The surface this antibody Fv covers on its target, a Chloroflexota methylated-DNA--[protein]-cysteine S-methyltransferase, combines a helix running into an acidic loop with a neighbouring hydrophobic patch. All structures and outcomes here are model predictions, and none has been checked by experiment.

Target sequence: MFYSSRIPNRRSAPVKHTLCETNLGWVAIGIDRGAICAATLPGTKEAARKAVLEWDAEEPAAPAEARPLVDLIRRAAEGKPVSVNGHVRITTGTPFQRAVWKALLAIPRGATVSYADIARRVGRPGAARAVGQAVGSNPVPLLIPCHRVLASGGGLGGFGGGLKMKRALLRQEGVAA

Starting design: VH: EVQLVQSGAEVKKPGASVKVSCKASGYSPIRKRIYWVRQAPGQGLEWIGEIDLNDGETNFNEKFKSRATLTVDTSTSTAYLELSSLRSEDTAVYYCARLRQLAYWGQGTLVTVSS VL: DIQMTQSPSSLSASVGDRVTITCKASQNIKKKLAWFQQKPGKAPKGLIYSADNLKSGVPSRFSGSGSGTDFTLTISSLQPEDFATYYCQQYYSSPTTFGQGTKVEIK

Folding the sequences together gives this model.
């Protein structure tokens, strides 16, 4: 279930973490009340540890809480089908950013759209540049599939983990890149 | 990456108020808290309080609770500390910092209270 | 409130020396302890969190140890840039509190 909350009614517990190694590198996972609220793109273990500190997520998640979320992230990194229902909780972002991220979730595995397509889908035709900025601020890459957004004309556009990784993710999903 | 940029130095008279700003830059997928710490000349570090940048939830050191106000402007990711009824012993450098372990600090704002 | 007591309050050392600074908590804080370095006129800089985790970019000559009430910061081979004041902080419970500082001076 995609979950977005901006109004906690009391001091919330700190975000917990787990680190997992995927086929593409290490991922840090931020966990809030049993759901993923943050993830890094695959990279070095040190980059993952740095992100955990920056999230103030010092406490490790219990193995039983972490295990299904780790499995989900690994499946996504491998290009396998995933269901994000109930596993992703977004707690930040402007209303526009959240609308963009929700629209990304609707892009099926194996499909791509343009930044302009996303702008139209969120009711802001002509806002492709702003969409690109929101896509680049994706809090949970791999599960919120920002890699499925391309430049109009078919170019890869940008990607926070580099175009080699974007191409690898698309290729694993059966997209010619 | 993460930067905390504070407002400039202030000179105040006893009994006045001061408002220090702290702008947090850089996107984070996690709710962020800003911590306020001060340091009087030649002395150690003293926690004043903290505020959540997303919802404005606060927590205060009891010593300051009656005189300190913490606020946030979520649209600019800027936290504010206002300290009222200033005394000479409030002369200090005021810092904002991030994370419970205070891993990232602003540059500091000198507040001088003199008659 | 949890009181944090650092020892010593100051020390003199030469480049290359092994320096040890201790921090004692008035009650069990598990591993919720951070260490900071501060040079005159500058903001504190985080070195170590969770008692023994080195922050990214901090030289490996810095290390931390301890759990519960007794904690140690060690600089294995003091460098010229390490002359500073060092603070510990507990973040186990509110209010977060600091040690009084340890000034490390050149001999």
């Amino acid at each position: 279930m995609f979950y977005s909350s901006r109004i906690p009614n009391r001091r919330s517990a700190p975000v917990k973490h787990t680190l997992c190694e995927t086929n593409l590198g290490w991922v840090a996972i931020g966990i809030d009340r049993g759901a993923i609220c943050a993830a890094t793109l695959p990279g070095t273990k040190e980059a993952a540890r740095k992100a955990v500190l920056e999230w103030d997520a010092e406490e490790p998640a219990a193995p039983a809480e972490a295990r299904p979320l780790v499995d989900l992230i690994r499946r996504a990194a491998e290009g396998k089908p995933v269901s994000v229902n109930g596993h992703v909780r977004i707690t930040t972002g402007t209303p526009f950013q959240r609308a963009v991220w929700k629209a990304l979730l609707a892009i099926p595995r194996g499909a791509t759209v343009s930044y302009a397509d996303i702008a139209r889908r969120v009711g802001r035709p002509g806002a492709a540049r702003a969409v690109g900025q929101a896509v680049g601020s994706n809090p949970v890459p791999l599960l919120i599939p920002c890699h499925r957004v391309l430049a109009s004309g078919g170019g890869l556009g940008g990607f926070g983990g580099g175009l080699k990784m974007k191409r690898a993710l698309l290729r694993q999903e059966g997209v010619a890149a | 990456e993460v930067q905390l940029v504070q407002s400039g130095a202030e000179v105040k008279k006893p009994g006045a108020s001061v408002k220090v700003s702290c702008k947090a830059s850089g996107y984070s997928p996690i709710r962020k808290r800003i911590y306020w710490v001060r340091q009087a000349p030649g002395q150690g570090l003293e926690w004043i309080g903290e505020i959540d940048l997303n919802d404005g939830e606060t927590n205060f050191n009891e010593k300051f609770k009656s005189r300190a106000t913490l606020t946030v402007d979520t649209s600019t990711s800027t936290a504010y500390l206002e300290l009222s009824s200033l005394r000479s012993e409030d002369t200090a450098v005021y810092y904002c910092a991030r994370l419970r372990q205070l891993a990232y600090w602003g540059q500091g704002t000198l507040v001088t209270v003199s008659s | 409130d949890i009181q944090m007591t650092q020892s010593p309050s100051s020390l003199s050392a030469s480049v290359g020396d092994r320096v040890t600074i201790t921090c004692k908590a008035s009650q069990n804080i598990k591993k919720k302890l951070a260490w900071f370095q501060q040079k005159p006129g500058k903001a504190p800089k985080g070195l170590i969190y969770s008692a023994d985790n080195l922050k990214s970019g901090v030289p490996s000559r810095f290390s931390g140890s301890g759990s519960g009430t007794d904690f140690t910061l060690t600089i294995s081979s003091l460098q010229p840039e390490d002359f500073a004041t060092y603070y510990c902080q507990q973040y186990y419970s509110s209010p977060t509190t600091f040690g009084q500082g340890t000034k490390v001076e050149i001999k």

Numbering is sequential along each chain. Each mutant is compared with its parent, the best design so far.

What does light-chain S56P do? The mutant comes out ahead in the prediction. Serine in CDR-L2 only grazes target Lys50, whereas proline rests against both Lys50 and Leu53, although light-chain Lys55 eases off Leu53. The nonpolar ring probably suits this helix face better than a hydroxyl does. This mutant becomes the parent.

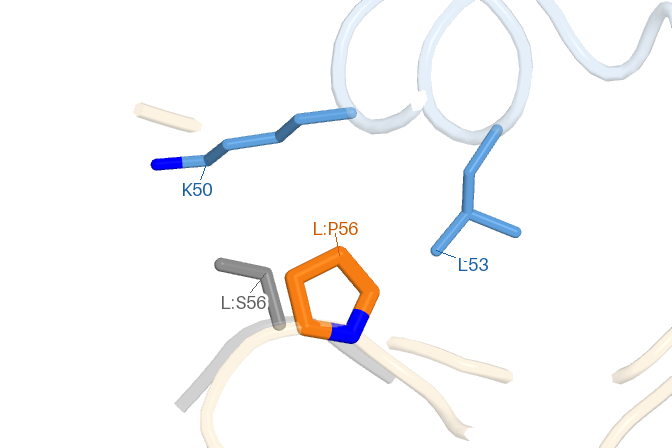
Light-chain S56P beside target Lys50 and Leu53, with the old side chain gray, the new one orange and target residues blue. These views use one predicted model apiece and draw its polar contacts as dashes; a bond that most other predictions lack is treated as absent in the text.

How do heavy-chain P29E, R98L and R100P fare with light-chain S50G? Predicted binding is far weaker. In the heavy chain, Glu29 loses proline's packing on target Ala38, Trp55 and Pro139, and Leu98 loses a hydrogen bond to the Glu54 backbone. Pro100 still touches target Asp56 but gives up arginine's hydrogen bonds there and its salt bridges to Asp56 and Glu59. Light-chain position 50 stays marginal. The pose shifts, and no single loss can take the blame.

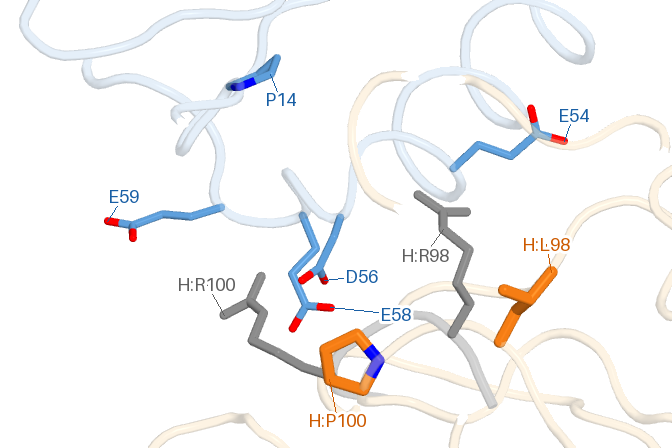
Heavy-chain R100P and R98L with target Pro14, Glu54, Asp56, Glu58 and Glu59.

What about heavy-chain P29H, I30Y and R31D with light-chain Y49K? They are predicted to destabilize the complex greatly, and no reliable pose emerges. In the parent, heavy-chain Ile30 lies on target Val15, Ala38 and Trp55, Arg31 brushes target Arg10, and light-chain Tyr49 covers Leu53. Larger, more polar rings at 29 and 30 may fit the hydrophobic patch poorly.

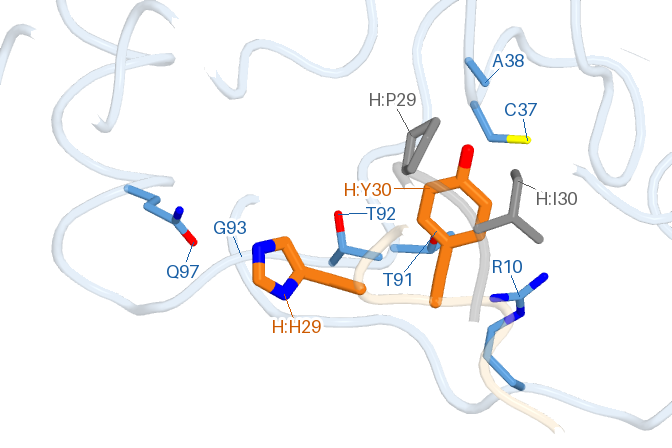
Heavy-chain I30Y and P29H, laid onto the parent's pose, near target Cys37, Ala38 and Thr92.

What happens when light-chain Y91F removes a single hydroxyl? The modelled interaction gets much weaker. This CDR-L3 tyrosine hydrogen-bonds to target Glu58 and packs against it, while phenylalanine keeps no steady contact. The binder shifts, and light-chain Pro56 leaves target Lys50. The hydroxyl's bond to the acidic loop seems to help hold the whole pose.

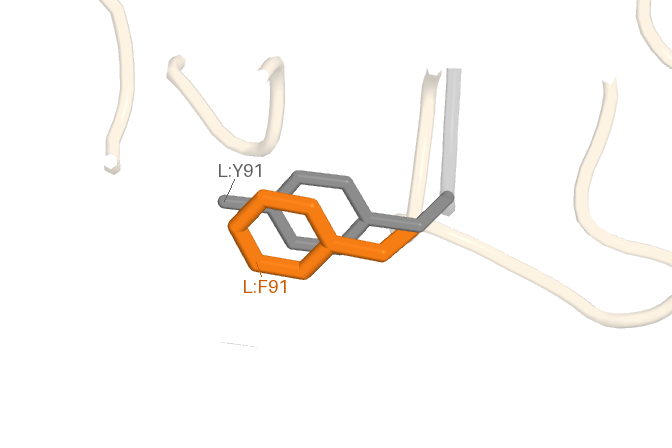
Light-chain Y91F, with the parent laid onto the new pose and no target residue close enough to draw.

Where do heavy-chain P29M and R100W lead, together with light-chain K32Y and P56E? This mutant falls far behind in the prediction, and its placement is uncertain. Heavy-chain Arg100 and light-chain Lys32 both form salt bridges to the target's acidic loop, which neutral aromatics cannot do. Both prolines that pack on the target also go, so several causes are plausible.

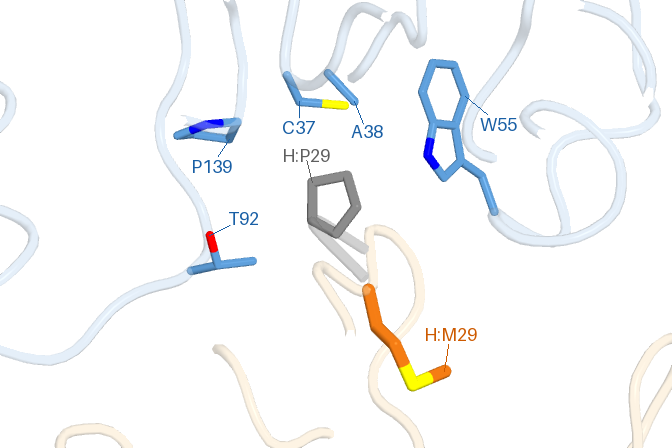
Heavy-chain P29M with target Cys37, Ala38, Trp55, Thr92 and Pro139.

How does heavy-chain L99W play out in CDR-H3? Predicted binding is much weaker. Leucine packs on target Leu53, Glu54 and Asp56. Tryptophan adds a hydrogen bond to the Glu54 backbone but loses Leu53, and the backbone of heavy-chain Arg100 no longer bonds to Asp56. The bulky ring probably disturbs how the loop sits, at a cost its new bond does not repay.

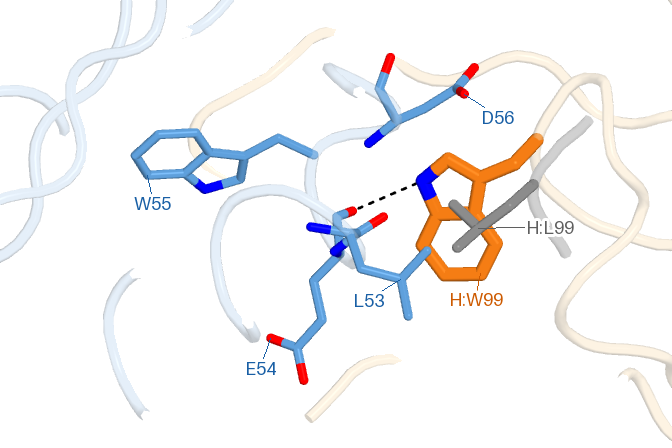
Heavy-chain L99W beside target Leu53, Glu54, Trp55 and Asp56.

What comes of heavy-chain R98K, which keeps the positive charge? The mutant is about level in the prediction, and the parent stays. Lysine loses arginine's hydrogen bond to the target Glu54 backbone, the pose shifts, and heavy-chain Tyr104 leaves Glu54. These contacts may matter little here, or something unseen may compensate.

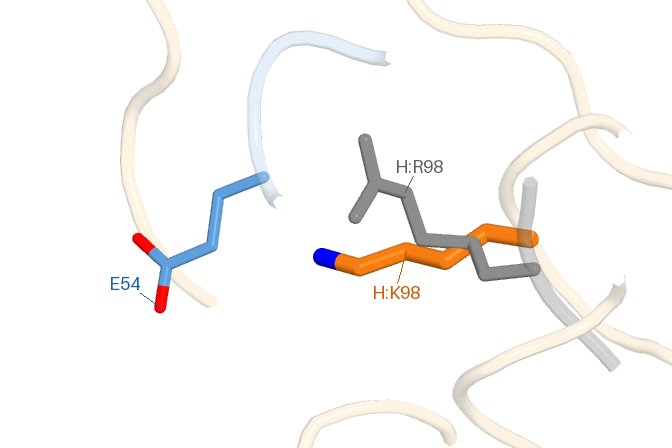
Heavy-chain R98K near target Glu54.

What do heavy-chain I30F and Y104L do alongside light-chain S50D and Y91S? The modelled interaction gets far weaker, with no dependable pose. Heavy-chain Phe30 brings bulk to the hydrophobic patch, and Leu104 replaces a ring that lay on target Glu54. Light-chain Asp50 puts an acid near target Glu58, while Ser91 is probably too short to reach it. Any of these could contribute.

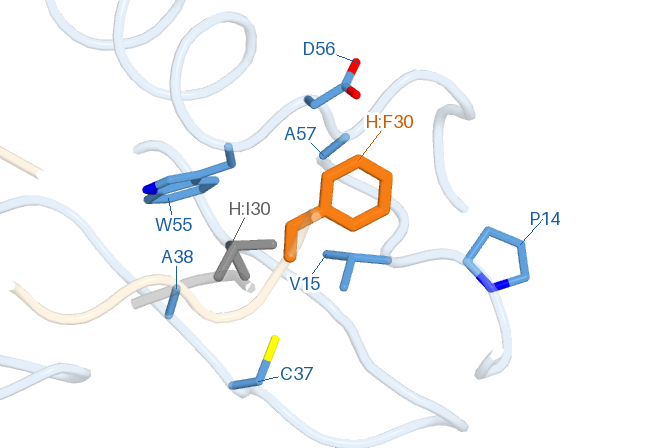
Heavy-chain I30F among target residues including Val15, Cys37, Ala38 and Trp55.

And heavy-chain Y27T, L99H and A103V with light-chain S50N? This mutant comes out behind in the prediction. Heavy-chain Thr27 hardly reaches target Ser137, where tyrosine packed and bonded to the backbone. His99 bonds to the target's Leu53 and Glu54 backbones but, like tryptophan, stops packing on Leu53, as does heavy-chain Gln101. Val103 keeps alanine's contact with Leu53, and light-chain Asn50 now rests on Glu58. The added contacts apparently fail to offset the losses.

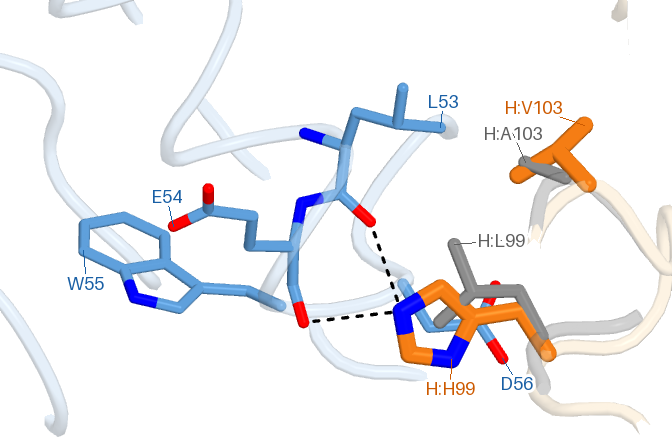
Heavy-chain L99H and A103V with target Leu53, Glu54, Trp55 and Asp56.

What follows from heavy-chain I30M, R31W and Q101M with light-chain Y91N? The set is predicted to destabilize the complex severely. Heavy-chain Met30 keeps the hydrophobic patch and adds target Cys37, Trp31 finds no steady partner, and Met101 trades target Leu53 for Asp56 and Glu58. The pose shifts, pulling heavy-chain Tyr27 off Ser137. Light-chain Asn91 loses target Glu58, echoing Y91F, though it is not isolated here.

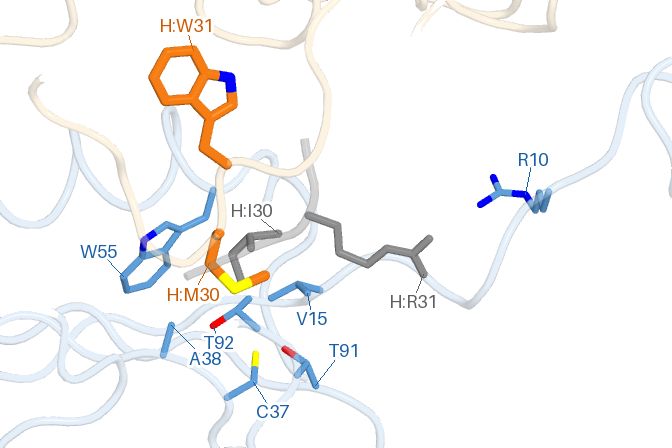
Heavy-chain I30M and R31W near target Arg10, Val15, Cys37, Ala38 and Trp55.

How does the complex respond to heavy-chain R31W, L99K and R100E with light-chain Y49M? Predicted binding is far weaker, and the binder has no trustworthy position. Heavy-chain Glu100 reverses the charge facing target Asp56 and Glu59, making repulsion likely. Heavy-chain Leu99 and light-chain Tyr49, which both cover target Leu53, are replaced as well.

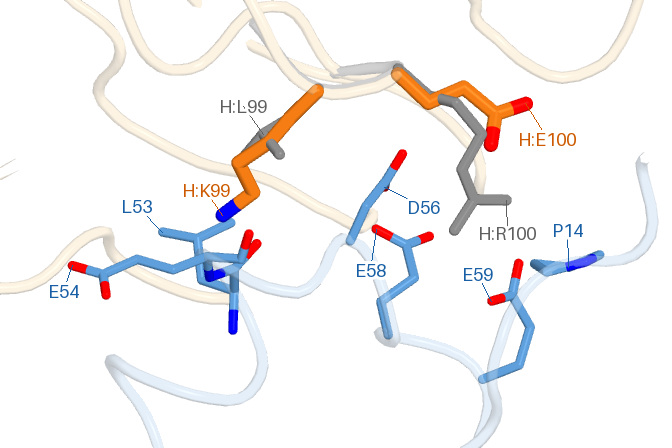
Heavy-chain R100E and L99K, laid onto the parent's pose, near target Leu53, Asp56 and Glu59.

What is the effect of light-chain K55V? The modelled interaction gets stronger. Both lysine and valine only skim target Leu53, so the direct contact explains little. Elsewhere, heavy-chain Arg98 gains a salt bridge to target Glu54, and heavy-chain Tyr104 gains packing on Leu53. A compact, uncharged residue may let these neighbours settle. This mutant is the new parent.

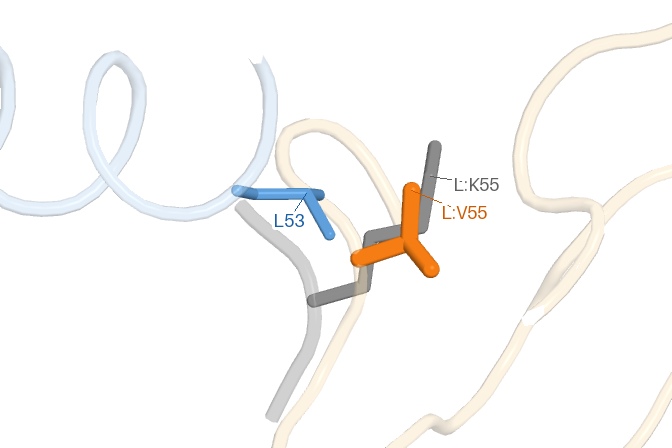
Light-chain K55V beside target Leu53.

What does heavy-chain R100H do on its own? It comes out far behind in the prediction. Arginine packs on target Pro14 and Asp56 and forms salt bridges with Asp56 and Glu59. Histidine, shorter and mostly neutral, only packs and hydrogen-bonds at Asp56. The pose shifts, and light-chain Lys32 also loses Glu59. Reach and charge both appear to matter.

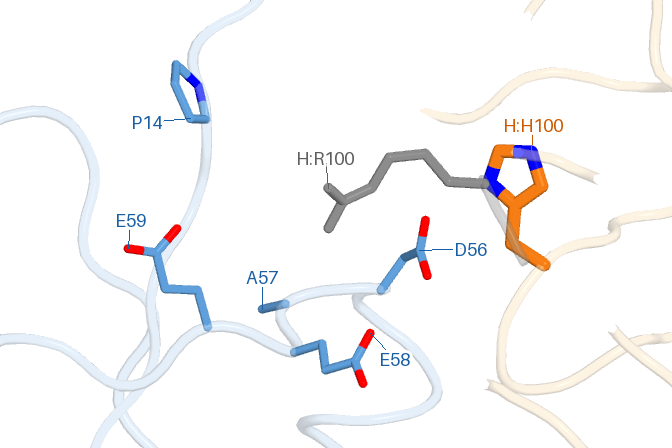
Heavy-chain R100H with target Pro14, Asp56, Ala57, Glu58 and Glu59.

What do heavy-chain Y27Q, Y35K, Q101A and Y104F do together? They are predicted to stabilize the complex. Gln27 still packs on target Ser137, without tyrosine's hydrogen bond. Lys35 gives up a faint contact with target Asp56, and Ala101 lets go of Leu53. Phe104 covers both Leu53 and Glu54, and in the shifted pose light-chain Tyr49 gains target Glu58. Better packing may outweigh the losses, but no one mutation can be credited. All four pass into the parent.

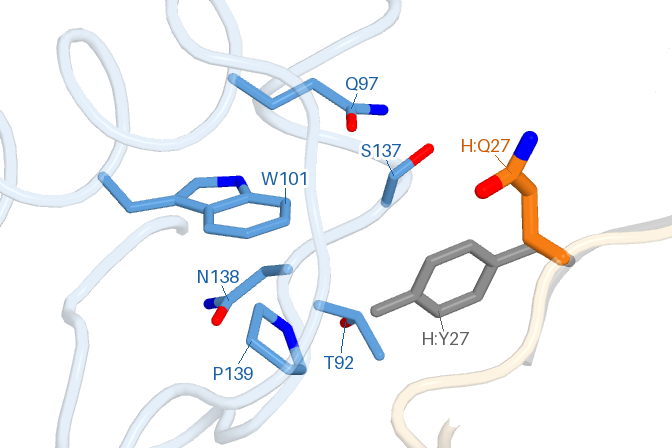
Heavy-chain Y27Q near target residues including Ser137, Asn138 and Pro139.

How does heavy-chain R100V fare on this parent? Predicted binding is much weaker. Valine keeps the packing and its own backbone's hydrogen bond to target Asp56, but loses Pro14 and arginine's salt bridges. The pose shifts, and heavy-chain Arg98 trades its salt bridge with Glu54 for a bond to that residue's backbone. As with histidine, touching Asp56 seems insufficient without a long, positive side chain.

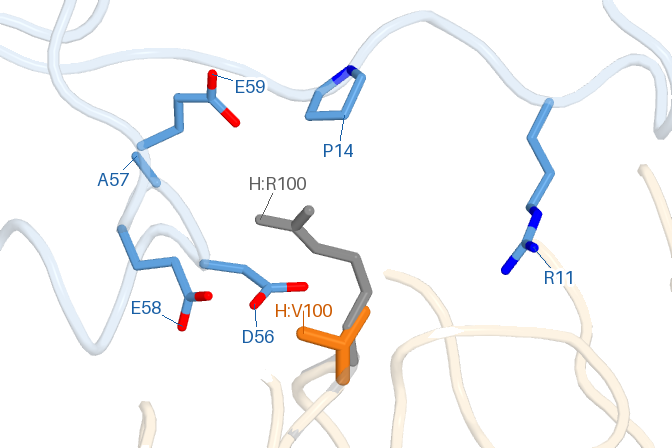
Heavy-chain R100V with target Arg11, Pro14, Asp56, Glu58 and Glu59.

The best design overall carries light-chain K55V and S56P with heavy-chain Y27Q, Y35K, Q101A and Y104F. It comes out far ahead of the start in the prediction, with a confidently modelled interface.

Final design: VH: EVQLVQSGAEVKKPGASVKVSCKASGQSPIRKRIKWVRQAPGQGLEWIGEIDLNDGETNFNEKFKSRATLTVDTSTSTAYLELSSLRSEDTAVYYCARLRALAFWGQGTLVTVSS VL: DIQMTQSPSSLSASVGDRVTITCKASQNIKKKLAWFQQKPGKAPKGLIYSADNLVPGVPSRFSGSGSGTDFTLTISSLQPEDFATYYCQQYYSSPTTFGQGTKVEIK

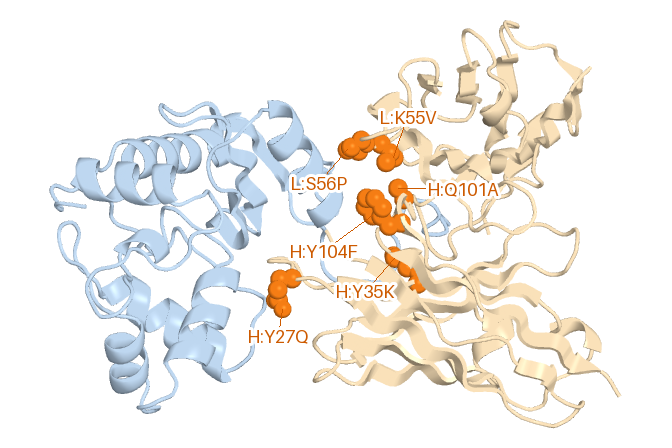
The final complex, with the target pale blue, the binder pale orange and side chains that differ from the start as orange spheres.

So what does this target want? At its acidic loop, Asp56 to Glu59, the predictions favor heavy-chain Arg100 for charge and reach, and light-chain Tyr91 for its hydroxyl. Around target Lys50, Leu53 and Glu54, they favor nonpolar side chains of modest size: heavy-chain Leu99 and light-chain Val55 and Pro56.

Other contacts are worth keeping on weaker evidence, since they change only in groups. Light-chain Lys32 pairs with the acidic loop, heavy-chain Phe104 and light-chain Tyr49 cover Leu53, and heavy-chain Pro29 and Ile30 fill the patch around target Ala38 and Trp55. The predictions argue against removing the positive charge at heavy-chain 100, dropping the hydroxyl at light-chain 91, or trading the packing of heavy-chain Leu99 for a bulkier ring and an extra hydrogen bond.